The nanobody covers a helical face of a gammaproteobacterial acylphosphatase and reaches across to the strand near the target's C-terminus. This surface presents tyrosine and histidine rings beside a patch of nonpolar side chains, with charged residues around the edge.

Target sequence: MTQICQKVIVKGMVQGVGFRYHTCHEGLKLGLTGYAKNLYDGSVEVVACGDKGRVEALCEWLTQGPRTATVDSVTEEPCEQNTMYSGFEIR

Starting nanobody: EVQLLESGGGEVQPGGSLRLSCAASGFTFSDYFMSWYRQAPGKQREWVSTIYPDGDTEYAESVKGRFTISRDNAKNTLYLQMSSLRAEDTAVYYCATLLPYGGDGGGDARFYWGQGTLVTVKP

Modelled complex:
């Protein structure tokens, strides 16, 4: 019963720099499902679902990102809780 | 076509050792990280270990000190040396990688998985 879904918007130099690739790797290592998606404004939307502690660990990682990215902010947004993902996707 | 094929699984007694192999083809093996995952019956698949192109390695805490990941880029083969095996290590072991499409992060990427090799540690 500790399963949650969390959506965050990651702003910074985060498109075209491998951010989604590394996010999916880190998410899958943590046993999470969800996706990382480029948005029109240059940000990345990340949805992560799974154990609360593991979701929190991914969100903490996202504040730094891979060394090729510059993360300016990570902002939580409302997330639909009834959506099921089979893996961690890049969109 | 990307293919990953695991081998080396089998039955072993507690405290024993096994070496798993994953033959890779269809991509530039040396450019990408490679990982081992495992899935015990009725459990969620869990990460075991990753080796990066520069040779750095990472291990799940539950296997640190007992398992060693390695790669042979000339043979396009990933290895997992398992020792001091325990009953809780019983699982199907998968090799995996994430491969980007196209250019510098503008394209899609996909996880690729092998079919798995079964490791059974007798009680």
């Amino acid at each position: 019963m500790t399963q949650i879904c969390q959506k965050v918007i990651v702003k910074g130099m985060v498109q075209g720099v491998g951010f989604r690739y590394h996010t999916c790797h880190e998410g899958l290592k943590l046993g999470l499902t969800g996706y990382a998606k480029n948005l029109y404004d240059g940000s990345v939307e990340v949805v992560a679902c799974g154990d609360k502690g593991r979701v929190e660990a991914l969100c903490e990682w996202l504040t730094q990102g891979p060394r090729t990215a510059t993360v300016d902010s990570v902002t939580e947004e409302p997330c639909e809780q009834n959506t099921m993902y089979s893996g961690f996707e890049i969109r | 076509e990307v293919q990953l094929l695991e081998s080396g699984g089998g039955e072993v007694q507690p405290g024993g050792s096994l070496r798993l192999s994953c033959a890779a083809s269809g991509f530039t093996f040396s450019d990408y990280f490679m990982s081992w995952y495992r899935q015990a019956p009725g459990k969620q698949r869990e990460w075991v270990s990753t080796i990066y192109p520069d040779g750095d390695t990472e291990y799940a805490e539950s296997v640190k000190g007992r398992f060693t990941i390695s790669r042979d880029n000339a043979k396009n083969t990933l290895y997992l040396q398992m020792s001091s095996l325990r009953a809780e290590d019983t699982a199907v072991y998968y090799c995996a990688t994430l491969l980007p499409y196209g250019g510098d992060g503008g394209g899609d990427a996909r996880f690729y998985w092998g079919q798995g090799t079964l490791v059974t540690v007798k009680p």

Residues are numbered sequentially along each chain, not by an antibody scheme. At the start, binder F33, T50, Y52, L98 and P100 gather around target Y21 and H25. Binder Y37, F111 and W113 cover target L28, while binder W47 and E58 meet target K29. All structures and binding effects here are computed rather than measured, so the predictions may be mistaken.

## Mutant 1: T50E

T50E underperforms the starting design in silico by a wide margin. The CDR2 threonine rests against target H25, and with glutamate in its place the binder cannot be positioned reliably. A longer, charged side chain probably fits poorly so close to the histidine ring. T50 stays.

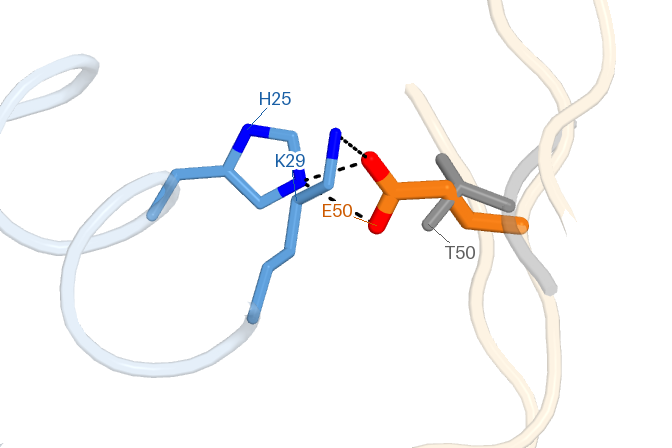
Binder mutation T50E is shown with target H25 and K29, with the old side chain gray, the new one orange and target residues blue. Dashes in these pictures mark polar contacts in a single prediction; the discussion ignores those that don't recur across predictions.

## Mutant 2: E58Y

With E58Y, the binder severely underperforms the starting design in silico. E58, in CDR2, forms a salt bridge with target K29, which a neutral tyrosine cannot reproduce. No dependable complex emerges for the mutant. The lost charge pairing is a likely cause, though the ring's bulk may contribute, and the glutamate is kept.

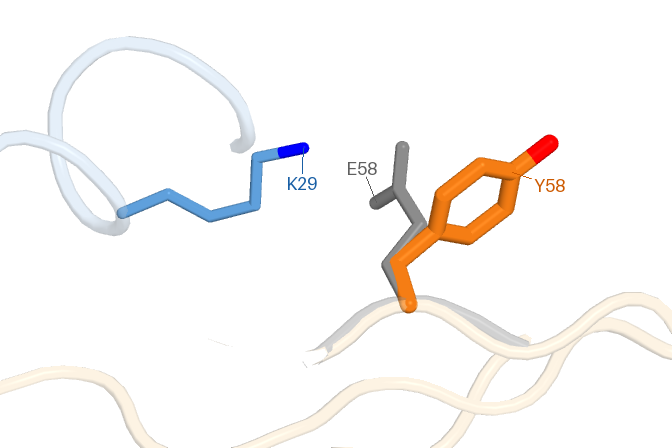
E58Y appears beside target K29, with the mutant laid onto the earlier design's pose.

## Mutant 3: F111I

F111I performs about level with the starting design in silico and is not adopted. The CDR3 phenylalanine lies against target C24 and L28, whereas isoleucine reaches only L28. Binder W113 also loses its contact with L28, while binder L98 gains one with target H25. These small changes in packing may offset one another.

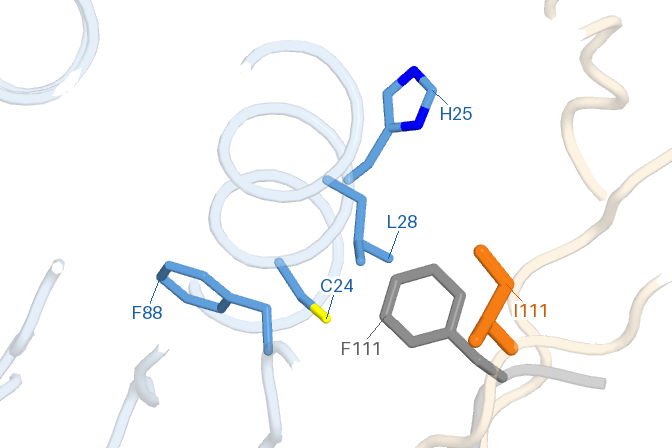
F111I is shown among target C24, H25, L28 and F88.

## Mutant 4: F111Y

In silico, F111Y roughly matches the starting design. Tyrosine keeps the contact with target L28 and trades packing against target C24 for a hydrogen bond to that residue's backbone. The bond may only repay the cost of taking a hydroxyl out of water. Phenylalanine, isoleucine and tyrosine all cover L28, which may be this position's main job. F111 remains.

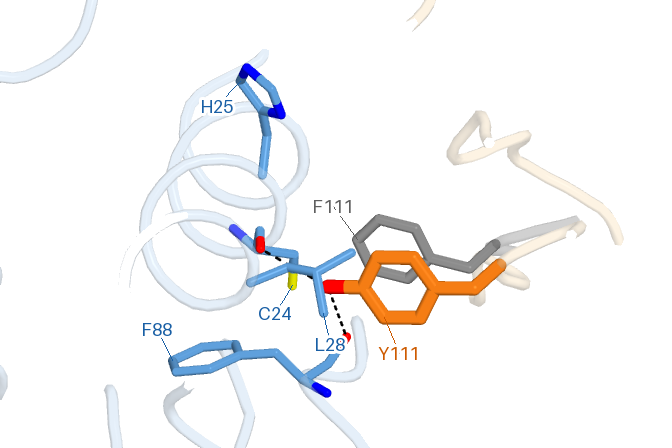
F111Y is drawn with target C24, H25, L28 and F88.

## Mutant 5: D104S

D104S makes no appreciable difference in silico. The CDR3 aspartate only grazes target G16 and V17, and serine has no lasting contact with the target. Neither side chain seems to contribute much, and the starting design is still the running best.

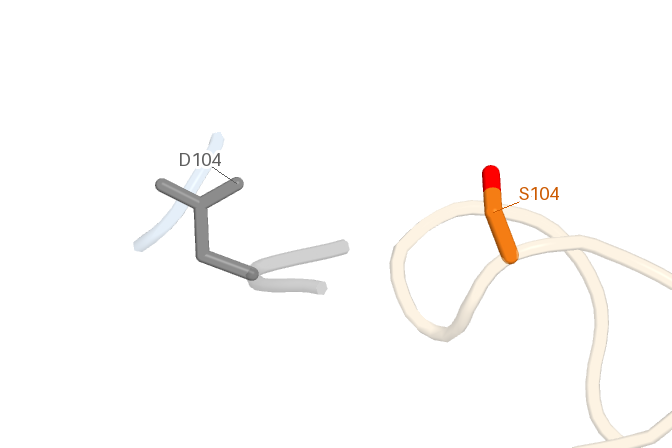
D104S is shown with the old binder laid onto the new pose and no target residue near enough to draw.

## Mutant 6: G107D + D108Y

G107D + D108Y greatly outperforms the starting design in silico. Before the change, these CDR3 residues only skim the target, G107 near R20 and D108 near I90 and R91. Now D107 forms a salt bridge with target R20, and Y108 lies against target R91.

The two arginines are engaged differently: a carboxylate complements the charge of one, and a ring offers a broad surface to the other. This comparison cannot divide the credit between the mutations. Both are carried into the new running best.

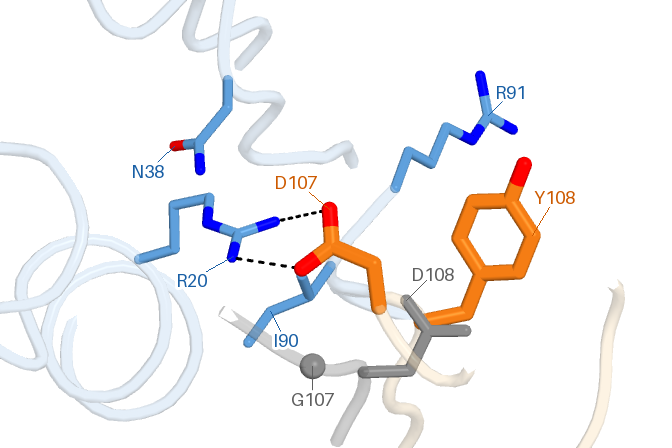
G107D + D108Y is shown with target R20, N38, I90 and R91.

## Mutant 7: F33L + Y108F

The pair F33L + Y108F underperforms the running best in silico and is set aside. In CDR1, leucine still touches target Y21 and H25, but in CDR3, F108 leaves target R91 and only brushes I90.

The binder shifts, bringing its L98 against target C24 and H25. Binder Y37 comes off target L28, binder F111 comes off C24, and the backbone hydrogen bond between binder A109 and target I90 disappears. Either mutation could be responsible.

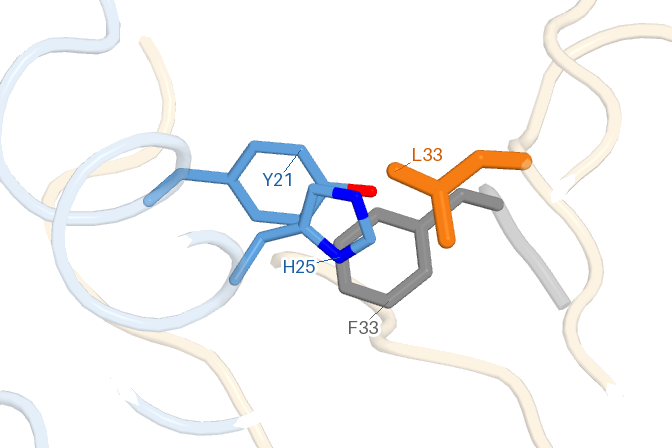
The F33L mutation is shown with target Y21 and H25.

## Mutant 8: Y52R

Y52R underperforms the running best heavily in silico. The CDR2 tyrosine both lies against target H25 and hydrogen-bonds to it, while the arginine mutant has no trustworthy placement. A flexible, positive side chain is probably a poor substitute for a ring here, particularly with target K29 nearby. The mutation is dropped.

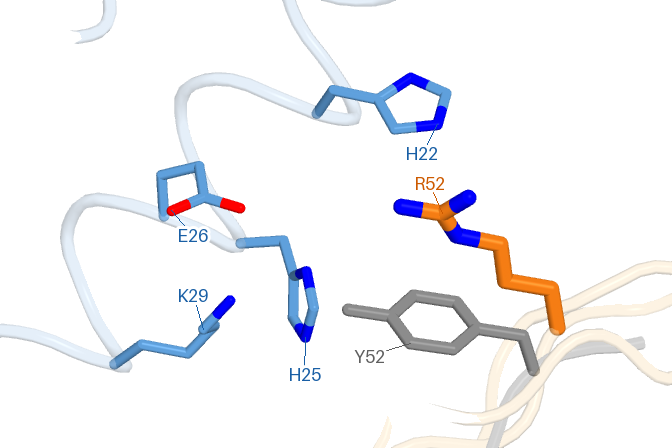
Y52R is drawn alongside target H22, H25, E26 and K29.

## Mutant 9: Y108E

Carrying Y108E, the binder underperforms the running best in silico. Tyrosine's packing against target R91 gives way to glancing contact with I90 and R91, and binder F111 separates from target F88. Although glutamate might seem a natural partner for arginine, no salt bridge appears. The position seems better served by an uncharged packing surface, and Y108 is retained.

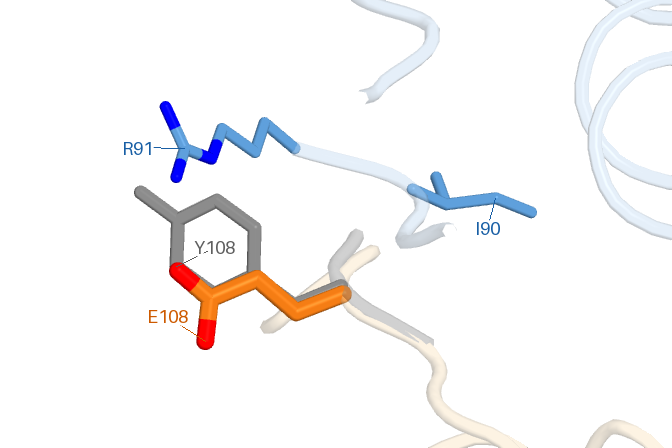
Y108E is shown next to target I90 and R91.

## Mutant 10: Y101N

In silico, Y101N underperforms the running best by a large margin. The CDR3 tyrosine only grazes target E89 and I90, and asparagine makes no stable contact, so direct contacts hardly explain the result.

Elsewhere, binder L98 gains target C24, but binder Y37 and F111 lose target L28 and F88 respectively, and binder A109 loses its backbone bond to I90. Y101 may support the shape of the loop, and it stays.

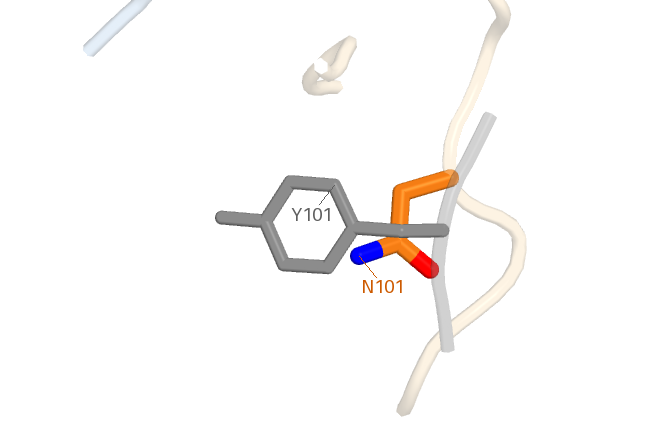
Y101N appears with the old binder laid onto the new pose and no target residue within drawing distance.

## Mutant 11: Y52D + Y101R

Y52D + Y101R greatly underperforms the running best in silico, and neither mutation is kept. The pair removes the binder ring that engages target H25 and the one that brushes target E89 and I90, leaving no credible model of the complex. Both positions have already fared badly without an aromatic residue, so either substitution could account for the decline.

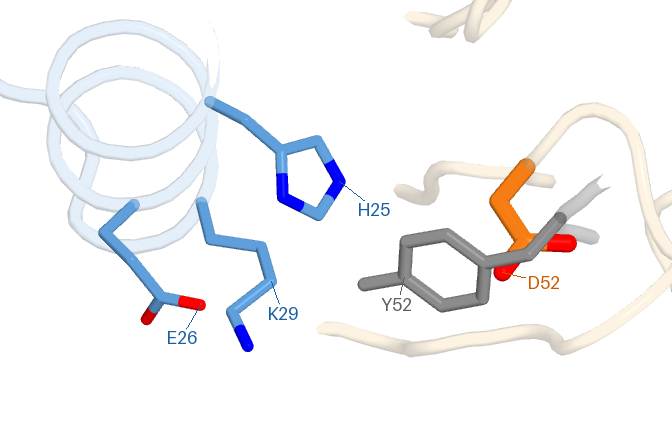
The Y52D mutation is shown with target H25, E26 and K29.

## Mutant 12: F33L

On its own, F33L underperforms the running best in silico. Leucine keeps contact with target Y21 and H25, yet the binder shifts as it does in mutant 7. Binder L98 gains target C24 and H25, binder F111 loses target C24 and F88, and binder A109 loses its backbone bond to target I90.

F33L is thus enough to produce a decline without Y108F. The flat phenylalanine ring probably helps seat the binder on the helix, and it is kept.

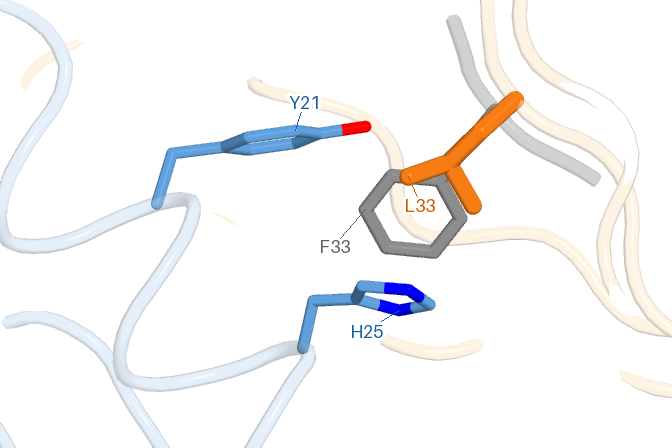
F33L is drawn beside target Y21 and H25.

## Mutant 13: T50E + R110G

Together, T50E + R110G underperform the running best severely in silico and are discarded. Binder T50 had rested on target H25, and R110 in CDR3 had lightly touched target E89. The mutant cannot be placed with any certainty. T50E alone has a similar effect on the starting design, so little can be inferred about R110G.

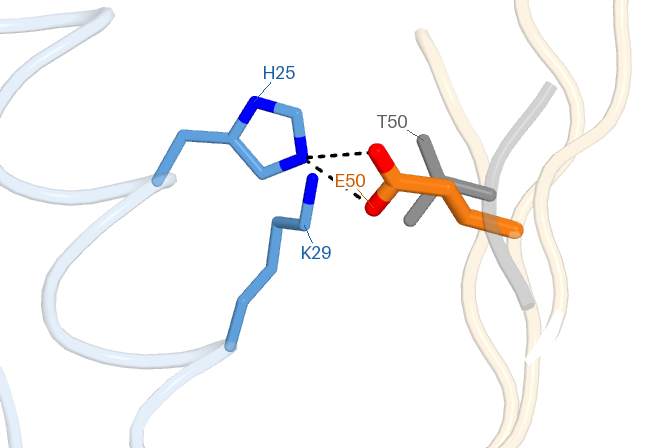
The T50E mutation appears with target H25 and K29.

## Mutant 14: Y52W

Y52W outperforms the running best in silico by a wide margin. Where tyrosine engaged only target H25, tryptophan spreads across Y21, H22 and H25. The tyrosine's hydrogen bond is lost, but binder T50 now makes one to H25. Binder F33 also gains a backbone hydrogen bond to Y21, and framework residue Y37 bonds to the backbone of target K29.

The larger ring probably fits the helix more fully and settles its neighbors into better positions. Y52W joins G107D + D108Y in the running best.

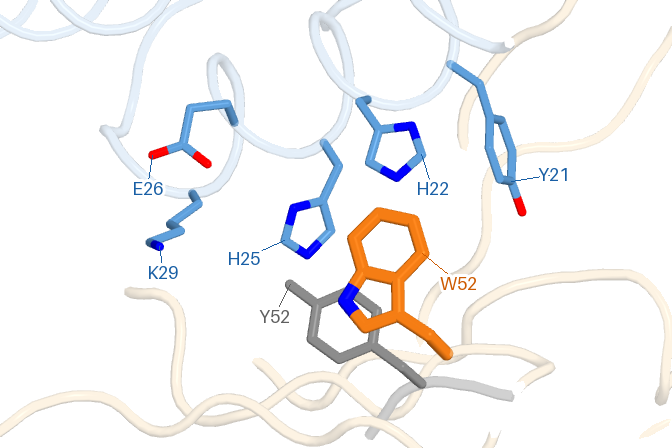
Y52W is shown with target Y21, H22, H25, E26 and K29.

## Mutant 15: L98E + F111N

L98E + F111N heavily underperforms the new running best in silico. In CDR3, L98 had nestled against target Y21, C24 and I90, and F111 against target C24, L28 and F88. The mutant yields no reliable complex. Burying charged or polar groups on this largely nonpolar patch is probably costly, although the mutations' separate effects are unknown. Both original residues stay.

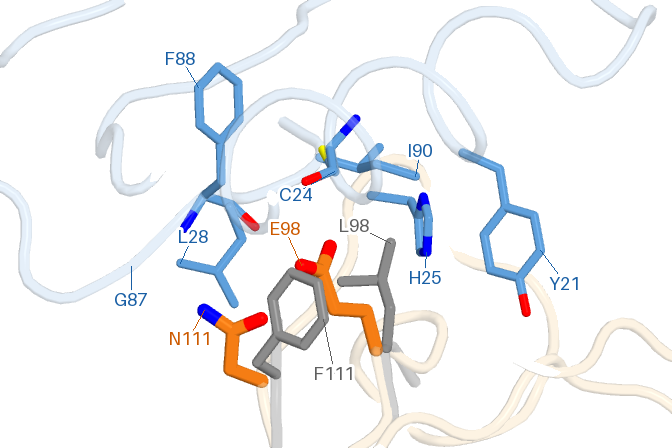
L98E + F111N is laid onto the earlier design's pose, with target Y21, C24, H25, L28, G87, F88 and I90.

## Mutant 16: Y108L

Y108L is about even with the running best in silico. Leucine lies against target R91 as tyrosine does, suggesting that neither the aromatic ring nor its hydroxyl is essential. Set beside the glutamate result, this points to a preference for uncharged bulk. The running best keeps Y108.

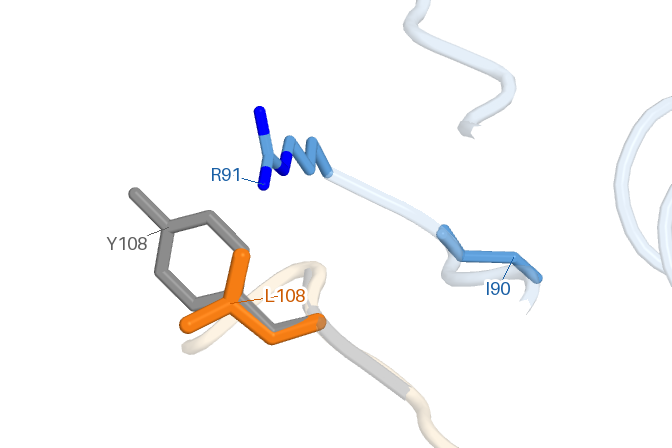
Y108L is drawn with target I90 and R91.

## Mutant 17: Y32H + S35N

With Y32H + S35N in CDR1, the binder greatly underperforms the running best in silico. Y32 sits against target Y21, which histidine only skims, while position 35 has marginal contact with target H25 before and after. Binder Y37 loses its hydrogen bond to the backbone of target K29, and binder L98 loses target C24.

Reduced coverage of Y21 is a plausible cause, but the larger residue at 35 could also disturb its neighbors. Neither mutation is adopted.

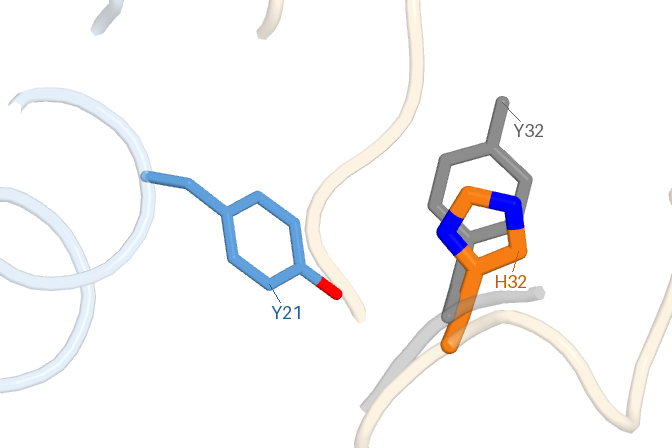
The Y32H mutation is shown beside target Y21.

## Mutant 18: T50Q

T50Q underperforms the running best in silico, and the gap is large. Threonine both touches and hydrogen-bonds to target H25, whereas glutamine leaves the binder without a dependable placement. Since neutral glutamine fares poorly just as glutamate does, length or shape is a likelier problem than charge alone. T50 is retained.

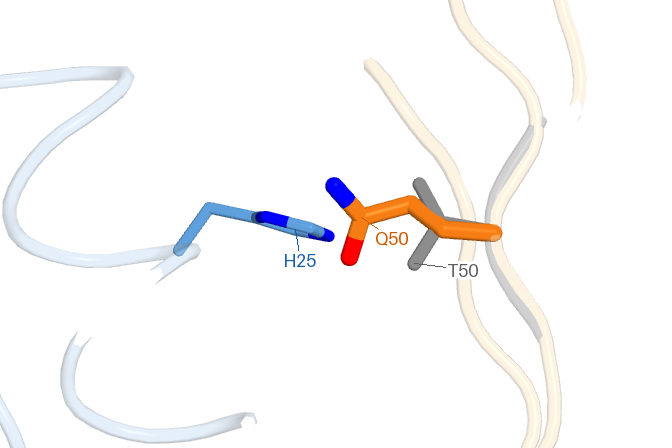
T50Q appears with target H25, with the mutant laid onto the earlier design's pose.

## The overall best design

The best design is mutant 14, which carries Y52W + G107D + D108Y. It far outperforms the starting design in silico, and its interface is predicted with confidence.

Final sequence: EVQLLESGGGEVQPGGSLRLSCAASGFTFSDYFMSWYRQAPGKQREWVSTIWPDGDTEYAESVKGRFTISRDNAKNTLYLQMSSLRAEDTAVYYCATLLPYGGDGGDYARFYWGQGTLVTVKP

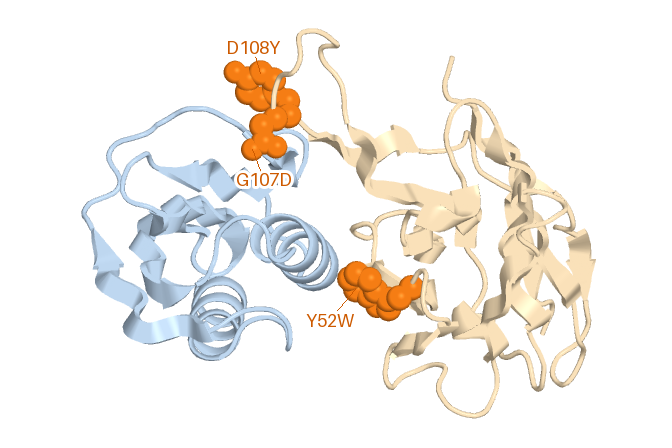
The whole final complex is shown with the target pale blue, the binder pale orange and the side chains that differ from the start as orange spheres.

## What this target wants from a binder

The predictions favor aromatic coverage of target Y21, H22 and H25, with tryptophan at binder position 52, phenylalanine at 33 and, less certainly, tyrosine at 32. Beside them, position 50 suits a compact threonine that can hydrogen-bond to H25.

On the patch formed by target C24, L28, F88 and I90, they favor hydrophobic side chains at binder 98 and 111, with some latitude at 111 in the starting design. Framework Y37 and W113 add cover over L28, and binder A109 pairs its backbone with that of I90. At the edges, the favored design has acidic E58 facing target K29, acidic D107 facing target R20, and tyrosine or leucine at 108 against target R91, though D107 is never tested alone.

The predictions disfavor long side chains at binder 50, arginine at 52, leucine at 33, tyrosine at 58, glutamate at 108, and polar residues at 98 and 111 together. They also favor keeping binder Y101, whose slight contact with the target understates its apparent importance.